Scientist: How does a nanobody grip a surface crowded with acidic side chains, where any charge it buries needs a partner and the nonpolar patches are scattered? The target is an endo alpha-1,4 polygalactosaminidase from Actinomycetes.

The target sequence is: MRVGRSAVEADNPDSYTRSGGRLTESQALAFATLLTARAHRSGLAIGQKNGADLAAAGKRTVGFDFAVVEECQVYDECAAYTDVYGRQVYEIEYTDNGRSAYAEACAAQGRSISVTLRDRDVVPRGAAGYVNRHC

The starting nanobody is: QVQLVESGGGLVRPGGSLRLSCAASGSVSRIIATGWYRQAPGKQRELVARITKSGKIAYADSVKGRFTISRDNAKNAVYLQMNSLKPEDTAVYYCNAIDSGWDRYSYWGQGTQVTVSS

Backbone model:
């Protein structure tokens, strides 16, 4: 494995499936596979964003190296990612879901994966409402 | 695709009750959460209640103790029992379902009017 990998995130590779249902899951996976192949040729790690029910295909077929997941504690999806990606899951929780969601996430998986709490609007550091904590 | 059909809205006096129903059809196996939002004229749409696939429930503070969300998995239906209704509960109520896809897509019903007036 090469040292010095940086990372990118594939966002919404399946968004076109809502345009009338004419495109297939296999076409979305094929496109994502082209992205992972290009990233890996450049020495980059590449991860999926969300997509719990596609995590197994994402790792095995597409070749994603990690997962960035929003609100998996709120939706009870965190295990769907960690069963596939192990410790290479980066969990984001948001303040508007209440304090207990983040605390529960930290207790449940904070020792094994990255758990970050952000404000919903993801404002820049220094702006009113900025929150960025992790456990 | 997922289709959501709401029913049960109407006109009711303060202190009264209504029960909203939302029937989901189509590709429902990917839905991870279903819930209710409402929008009063000139206001932003706000969460009222949500139930996740695992059964976790969230309520807006303004409705806690008065509203109850429940689910019938066999019918792919979600219900909102609204008790002790107040004029400020007047709004269009929308059923919402959240997809487990990579974009976490939201499906919305057409809405049902709830009017609380004396």
């Amino acid at each position: 494995m090469r040292v010095g990998r940086s990372a990118v995130e594939a966002d919404n590779p399946d968004s076109y499936t809502r345009s009338g249902g004419r495109l297939t899951e296999s076409q979305a996976l094929a496109f994502a596979t082209l992205l992972t192949a290009r990233a890996h040729r450049s020495g980059l790690a590449i991860g999926q964003k969300n997509g719990a029910d596609l995590a197994a295909a994402g790792k095995r077929t597409v070749g994603f190296d990690f997962a960035v997941v929003e609100e998996c504690q709120v939706y009870d999806e965190c295990a769907a990612y960690t069963d596939v990606y192990g410790r290479q899951v980066y969990e984001i929780e948001y303040t508007d879901n209440g304090r207990s969601a983040y605390a529960e996430a930290c207790a449940a998986q904070g020792r094994s994966i990255s758990v970050t709490l952000r404000d919903r609007d993801v404002v820049p550091r220094g702006a009113a409402g900025y929150v960025n904590r992790h456990c | 695709q997922v289709q959501l059909v709401e029913s049960g809205g109407g006109l009711v006096r303060p202190g009264g009750s209504l029960r909203l129903s939302c029937a989901a059809s189509g590709s429902v196996s990917r839905i991870i959460a279903t819930g209710w939002y409402r929008q009063a004229p000139g206001k932003q749409r706000e969460l009222v209640a949500r139930i996740t696939k695992s059964g976790k429930i969230a309520y807006a503070d303004s409705v806690k103790g008065r509203f109850t969300i429940s689910r019938d998995n066999a019918k792919n239906a979600v219900y909102l029992q609204m008790n002790s209704l107040k004029p400020e509960d007047t709004a269009v109520y929308y059923c919402n379902a959240i997809d487990s896809g990579w974009d976490r897509y939201s499906y919305w019903g057409q809405g049902t009017q709830v009017t609380v007036s004396s």

Colleague: Every structure and binding verdict here comes from computation, with no measurement behind it. Numbering runs sequentially along each chain, without an antibody scheme. Substitutions always refer to the binder, and each mutant is compared with the working design, the best so far.

Scientist: What does T52V do in CDR2?

Colleague: It is predicted to stabilize the complex. Both threonine and valine rest against target Y75, so the contact list doesn't explain the gain. Trading a hydroxyl for a methyl plausibly suits the aromatic ring. T52V enters the working design.

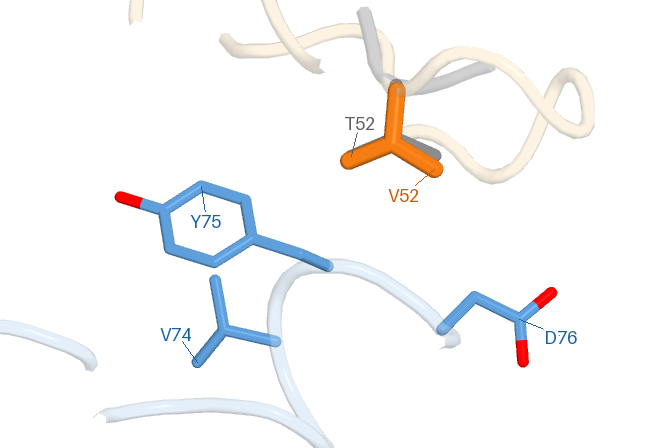
T52V beside target V74, Y75 and D76, with the old side chain gray, the new one orange and target residues blue. Throughout, dashed lines are the polar contacts of just the one model drawn; the text follows the consensus of the predictions, so the two can differ.

Scientist: And W102F, in CDR3?

Colleague: Predicted binding is essentially unchanged. Tryptophan fills a largely nonpolar pocket formed by target P13, L29, A32, G51, L54 and F64. Phenylalanine keeps P13, G51 and L54 and touches target Q48 and N50, so a smaller ring seems sufficient. The working design retains tryptophan.

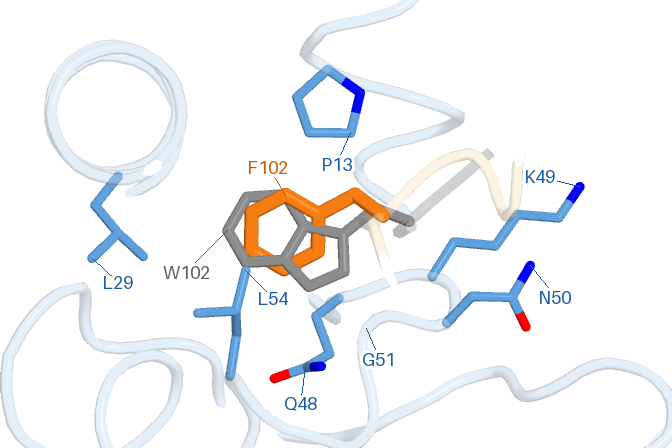
W102F among target P13, L29, Q48, G51 and L54.

Scientist: What about R50T/G101E?

Colleague: That mutant is predicted to bind far more weakly, with no reliable placement on the target. Binder R50 had hydrogen-bonded to target N97, while G101 lay close to target D14, N50 and G51. Glutamate might crowd that spot and repel D14, but either substitution could be responsible.

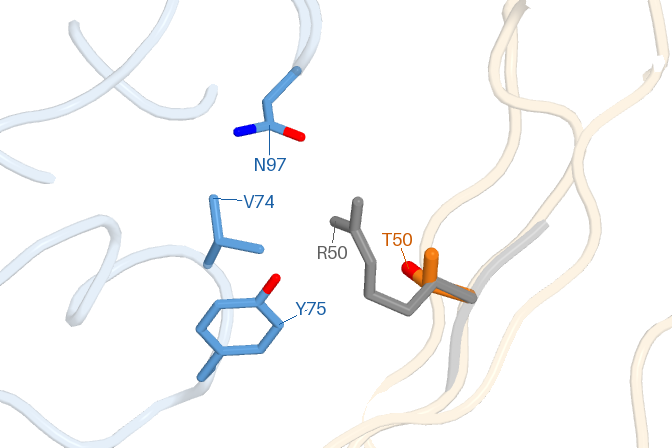
R50T overlaid on the working design's pose, near target V74, Y75 and N97.

Scientist: How does K56Y/Y105L fare?

Colleague: It is predicted to destabilize the complex greatly. In CDR2, tyrosine loses lysine's hydrogen bond to the target Q73 backbone and only grazes target V74 and E104. In CDR3, leucine preserves the contact with target R18. That casts suspicion on position 56, without isolating it.

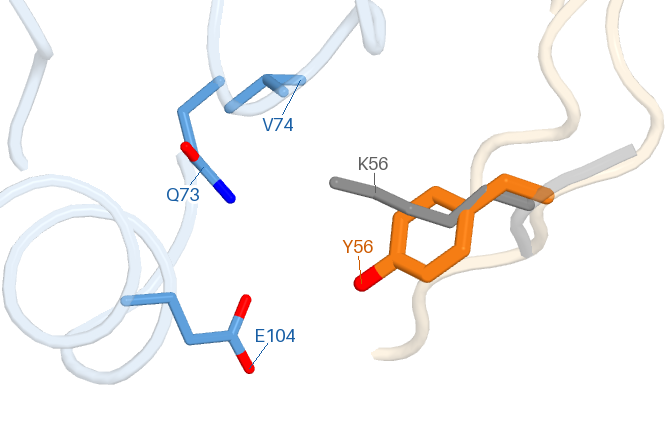
K56Y near target Q73, V74 and E104.

Scientist: Suppose the substitutions are V52E/R104Y?

Colleague: Much weaker binding is predicted, and the model finds no convincing arrangement. Binder V52 and R104 both lay against target Y75, and R104 formed a salt bridge with target E77. Adding an acid while removing a positive charge probably suits this acidic surface poorly.

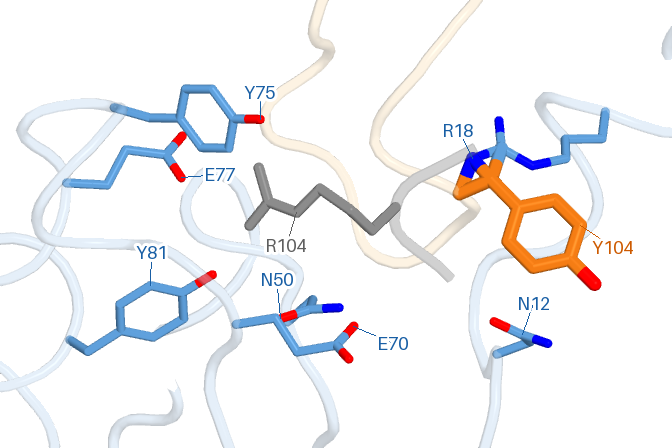
R104Y with target N50, E70, Y75 and E77.

Scientist: What happens with I32A/S54D?

Colleague: The pair is predicted to destabilize the complex. In CDR1, alanine gives up isoleucine's contact with target Y75. In CDR2, aspartate replaces a hydrogen bond to target D76 with a like charge beside it. Binder R30 also loses its salt bridge to target D53. Lost packing and repulsion may both contribute.

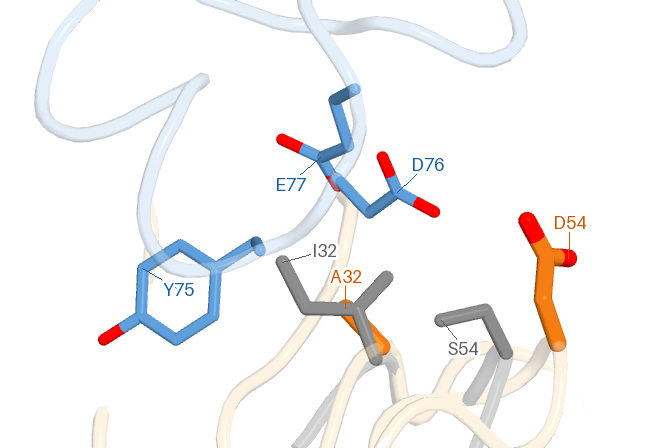
I32A/S54D beside target Y75, D76 and E77.

Scientist: And K56Y by itself?

Colleague: It is predicted to bind far more weakly, so this substitution suffices for a large loss. The ring reaches target V74 and A101, but the hydrogen bond to the target Q73 backbone disappears, as does the one between binder S54 and target D76. The new packing apparently cannot replace them.

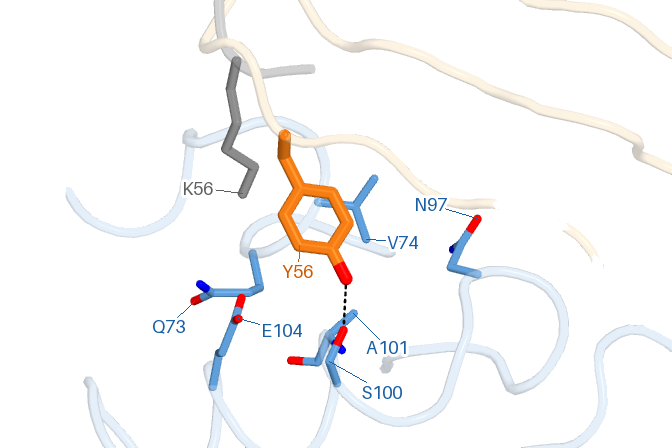
K56Y among target Q73, V74, A101 and E104.

Scientist: Where does R50D/Y107D lead?

Colleague: To a large predicted destabilization, with no dependable binding geometry. Binder R50 had bonded to target N97, whereas Y107 in CDR3 had no consistent contact. Two extra carboxylates may be unwelcome near an acidic site, though their effects cannot be separated.

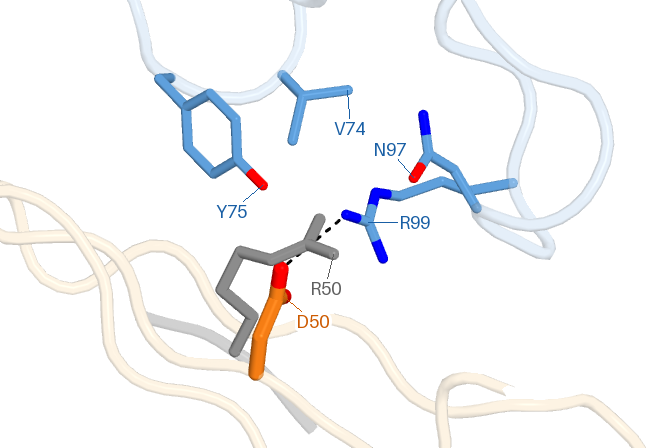
R50D near target V74, Y75, N97 and R99.

Scientist: What comes of S54Y/W102Q?

Colleague: The complex is predicted to be strongly destabilized. Tyrosine touches target D76 without serine's hydrogen bond. Glutamine bonds to the backbone of target N12, D14 and K49 but abandons target L29, L54 and F64. Those polar contacts may be a poor exchange for burying a ring, although S54Y could share the blame.

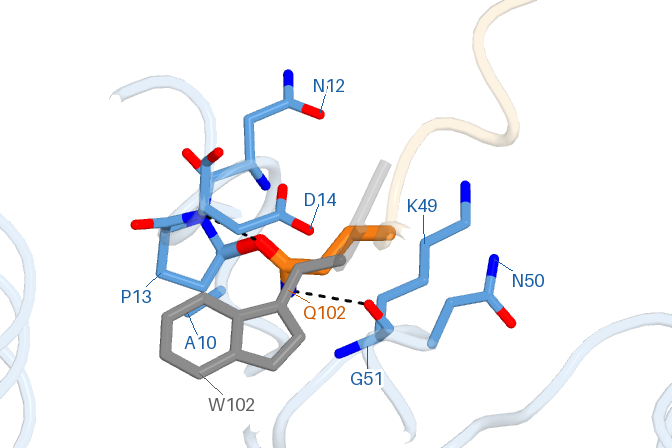
W102Q among target N12, P13, D14, K49 and N50.

Scientist: How about S54R/S100V?

Colleague: Predicted binding stays about level, so neither is adopted. Arginine forms a salt bridge with target D76. In CDR3, valine loses serine's hydrogen bond to target D53 but nestles against target A52 and D53, while its backbone bonds to that of target G51. The exchanges may simply balance.

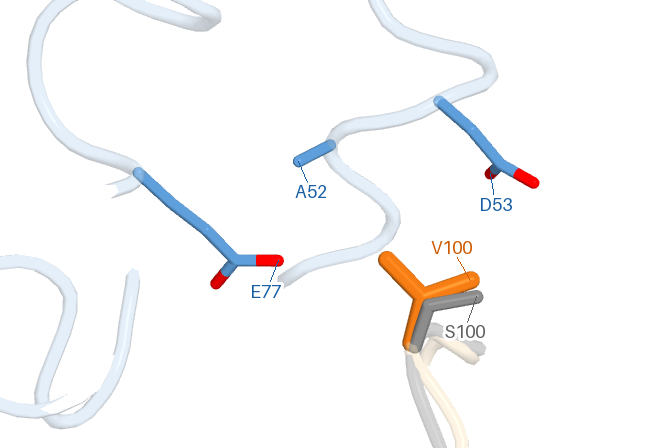
S100V beside target A52, D53 and E77.

Scientist: Does I98M in CDR3 matter?

Colleague: It makes no appreciable difference to predicted stability. Methionine leans on target Y75 as isoleucine does, suggesting that either nonpolar chain serves. A salt bridge appears between binder D99 and target R18 without evident benefit. Isoleucine stays.

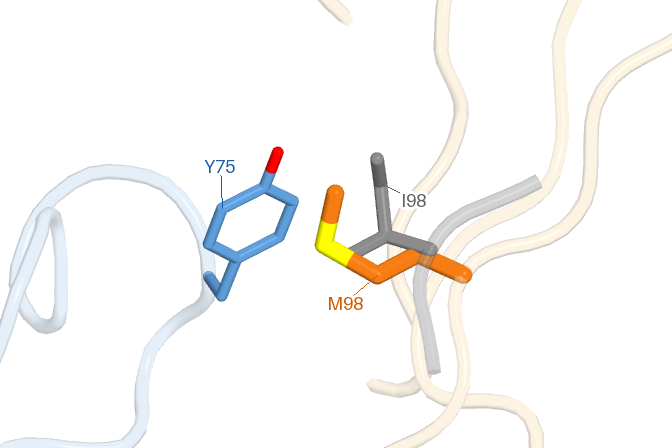
I98M next to target Y75.

Scientist: What about K53R/W102F?

Colleague: This mutant is predicted to bind more tightly. Binder K53 in CDR2 had no lasting contact, but arginine bridges both target D53 and E77. Phenylalanine sits against target P13, Q48, G51 and L54, and binder R30 gains a salt bridge to target E25. Since W102F alone was neutral, arginine probably supplies the gain, its broad guanidinium group spanning two acids. Both substitutions join the working design.

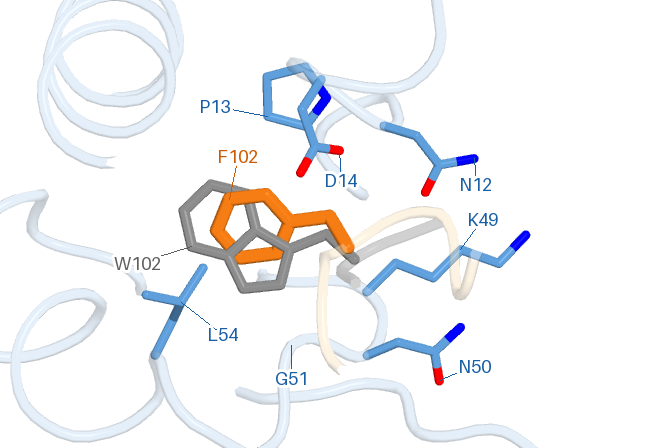
W102F with target P13, D14, N50, G51 and L54.

Scientist: In CDR1, what does R30N/I32V do?

Colleague: Weaker binding is predicted. Asparagine cannot maintain arginine's salt bridges to target E25 and D53. Valine loses isoleucine's contact with target Y75 and only brushes target E77. Both side chains are shorter, so reach may matter along with charge.

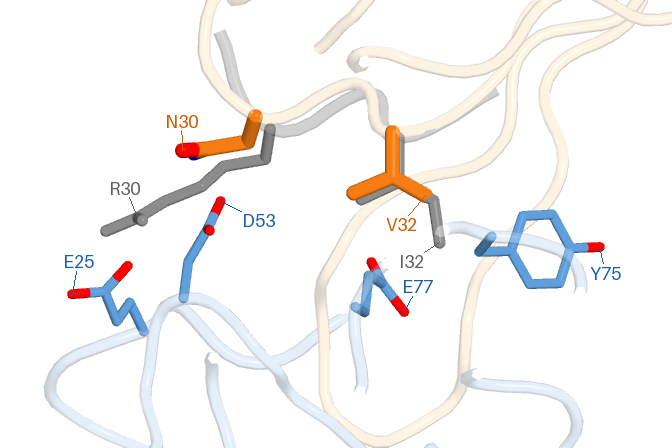
R30N/I32V near target E25, D53, Y75 and E77.

Scientist: And S100N/F102D?

Colleague: Together they are predicted to destabilize the complex. Asparagine still hydrogen-bonds to target D53, but the backbone bond to target A52 goes. Aspartate gives up the ring's contacts with target P13 and L54 and puts negative charge near target D14. Vacating the pocket is a plausible cause, though not an isolated one.

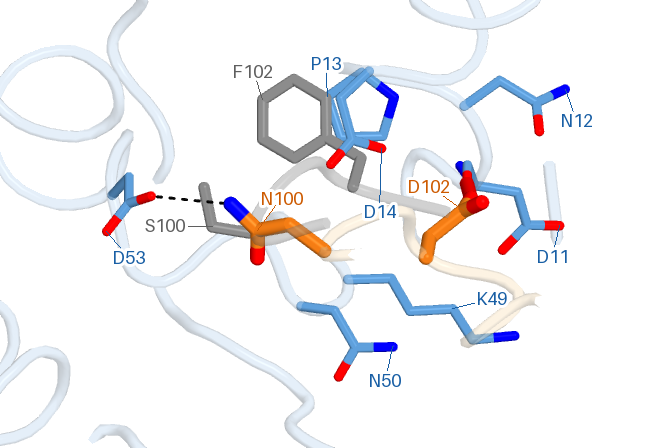
S100N/F102D among target N12, P13, D14, N50 and D53.

Scientist: How does K56F compare?

Colleague: It is predicted to bind more weakly. Phenylalanine touches target D76 but cannot donate a hydrogen bond to the target Q73 backbone. Both aromatic replacements lose that bond, which suggests that lysine's flexible, charged tip is useful here.

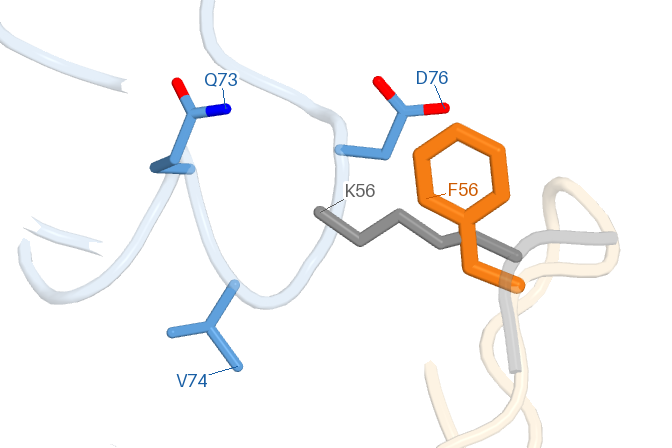
K56F beside target Q73, V74 and D76.

Scientist: What is the effect of S100P/F102L?

Colleague: The prediction is a less stable complex. Neither new residue holds a consistent contact, so serine's bonds to target A52 and D53 vanish along with the ring's pocket contacts. Proline lacks a backbone NH and may reshape CDR3, so leucine cannot be judged separately.

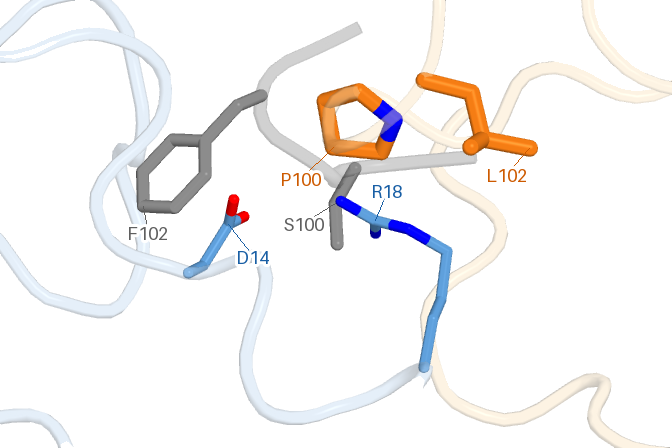
S100P/F102L near target D14 and R18, with the old binder overlaid on the new pose.

Scientist: Which design comes out best overall?

Colleague: The one carrying T52V/K53R/W102F. It is predicted to bind far more tightly than the starting nanobody, with moderate confidence in the modelled interface.

Its sequence is: QVQLVESGGGLVRPGGSLRLSCAASGSVSRIIATGWYRQAPGKQRELVARIVRSGKIAYADSVKGRFTISRDNAKNAVYLQMNSLKPEDTAVYYCNAIDSGFDRYSYWGQGTQVTVSS

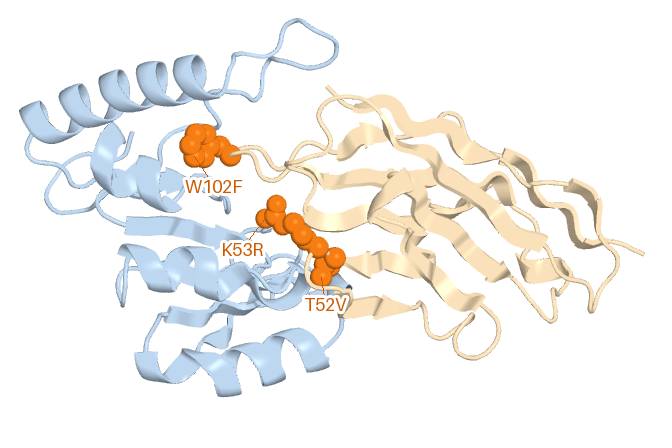
The final complex, with the target pale blue, the binder pale orange and side chains that differ from the start as orange spheres.

Scientist: So what does this target want from a binder?

Colleague: The predictions favor nonpolar side chains around target Y75, supplied by binder I32, A33, V52 and either isoleucine or methionine at 98. They also favor tryptophan or phenylalanine at binder 102, in the pocket by target P13 and L54.

Around these patches, they favor positive charges and hydrogen-bond donors. Binder R53 spans target D53 and E77, binder R30 pairs with target E25 and D53, and binder K56 reaches the target Q73 backbone. Binder S54 and S100 bond to target D76 and D53, though arginine and valine, respectively, are tolerated together. Binder R50 and R104, both beside target Y75, also look worth keeping.

The predictions argue against aromatic rings at binder 56. More tentatively, because the evidence comes from paired substitutions, they disfavor added acids, shorter side chains at 30 and 32, proline at 100 and nonaromatic residues at 102.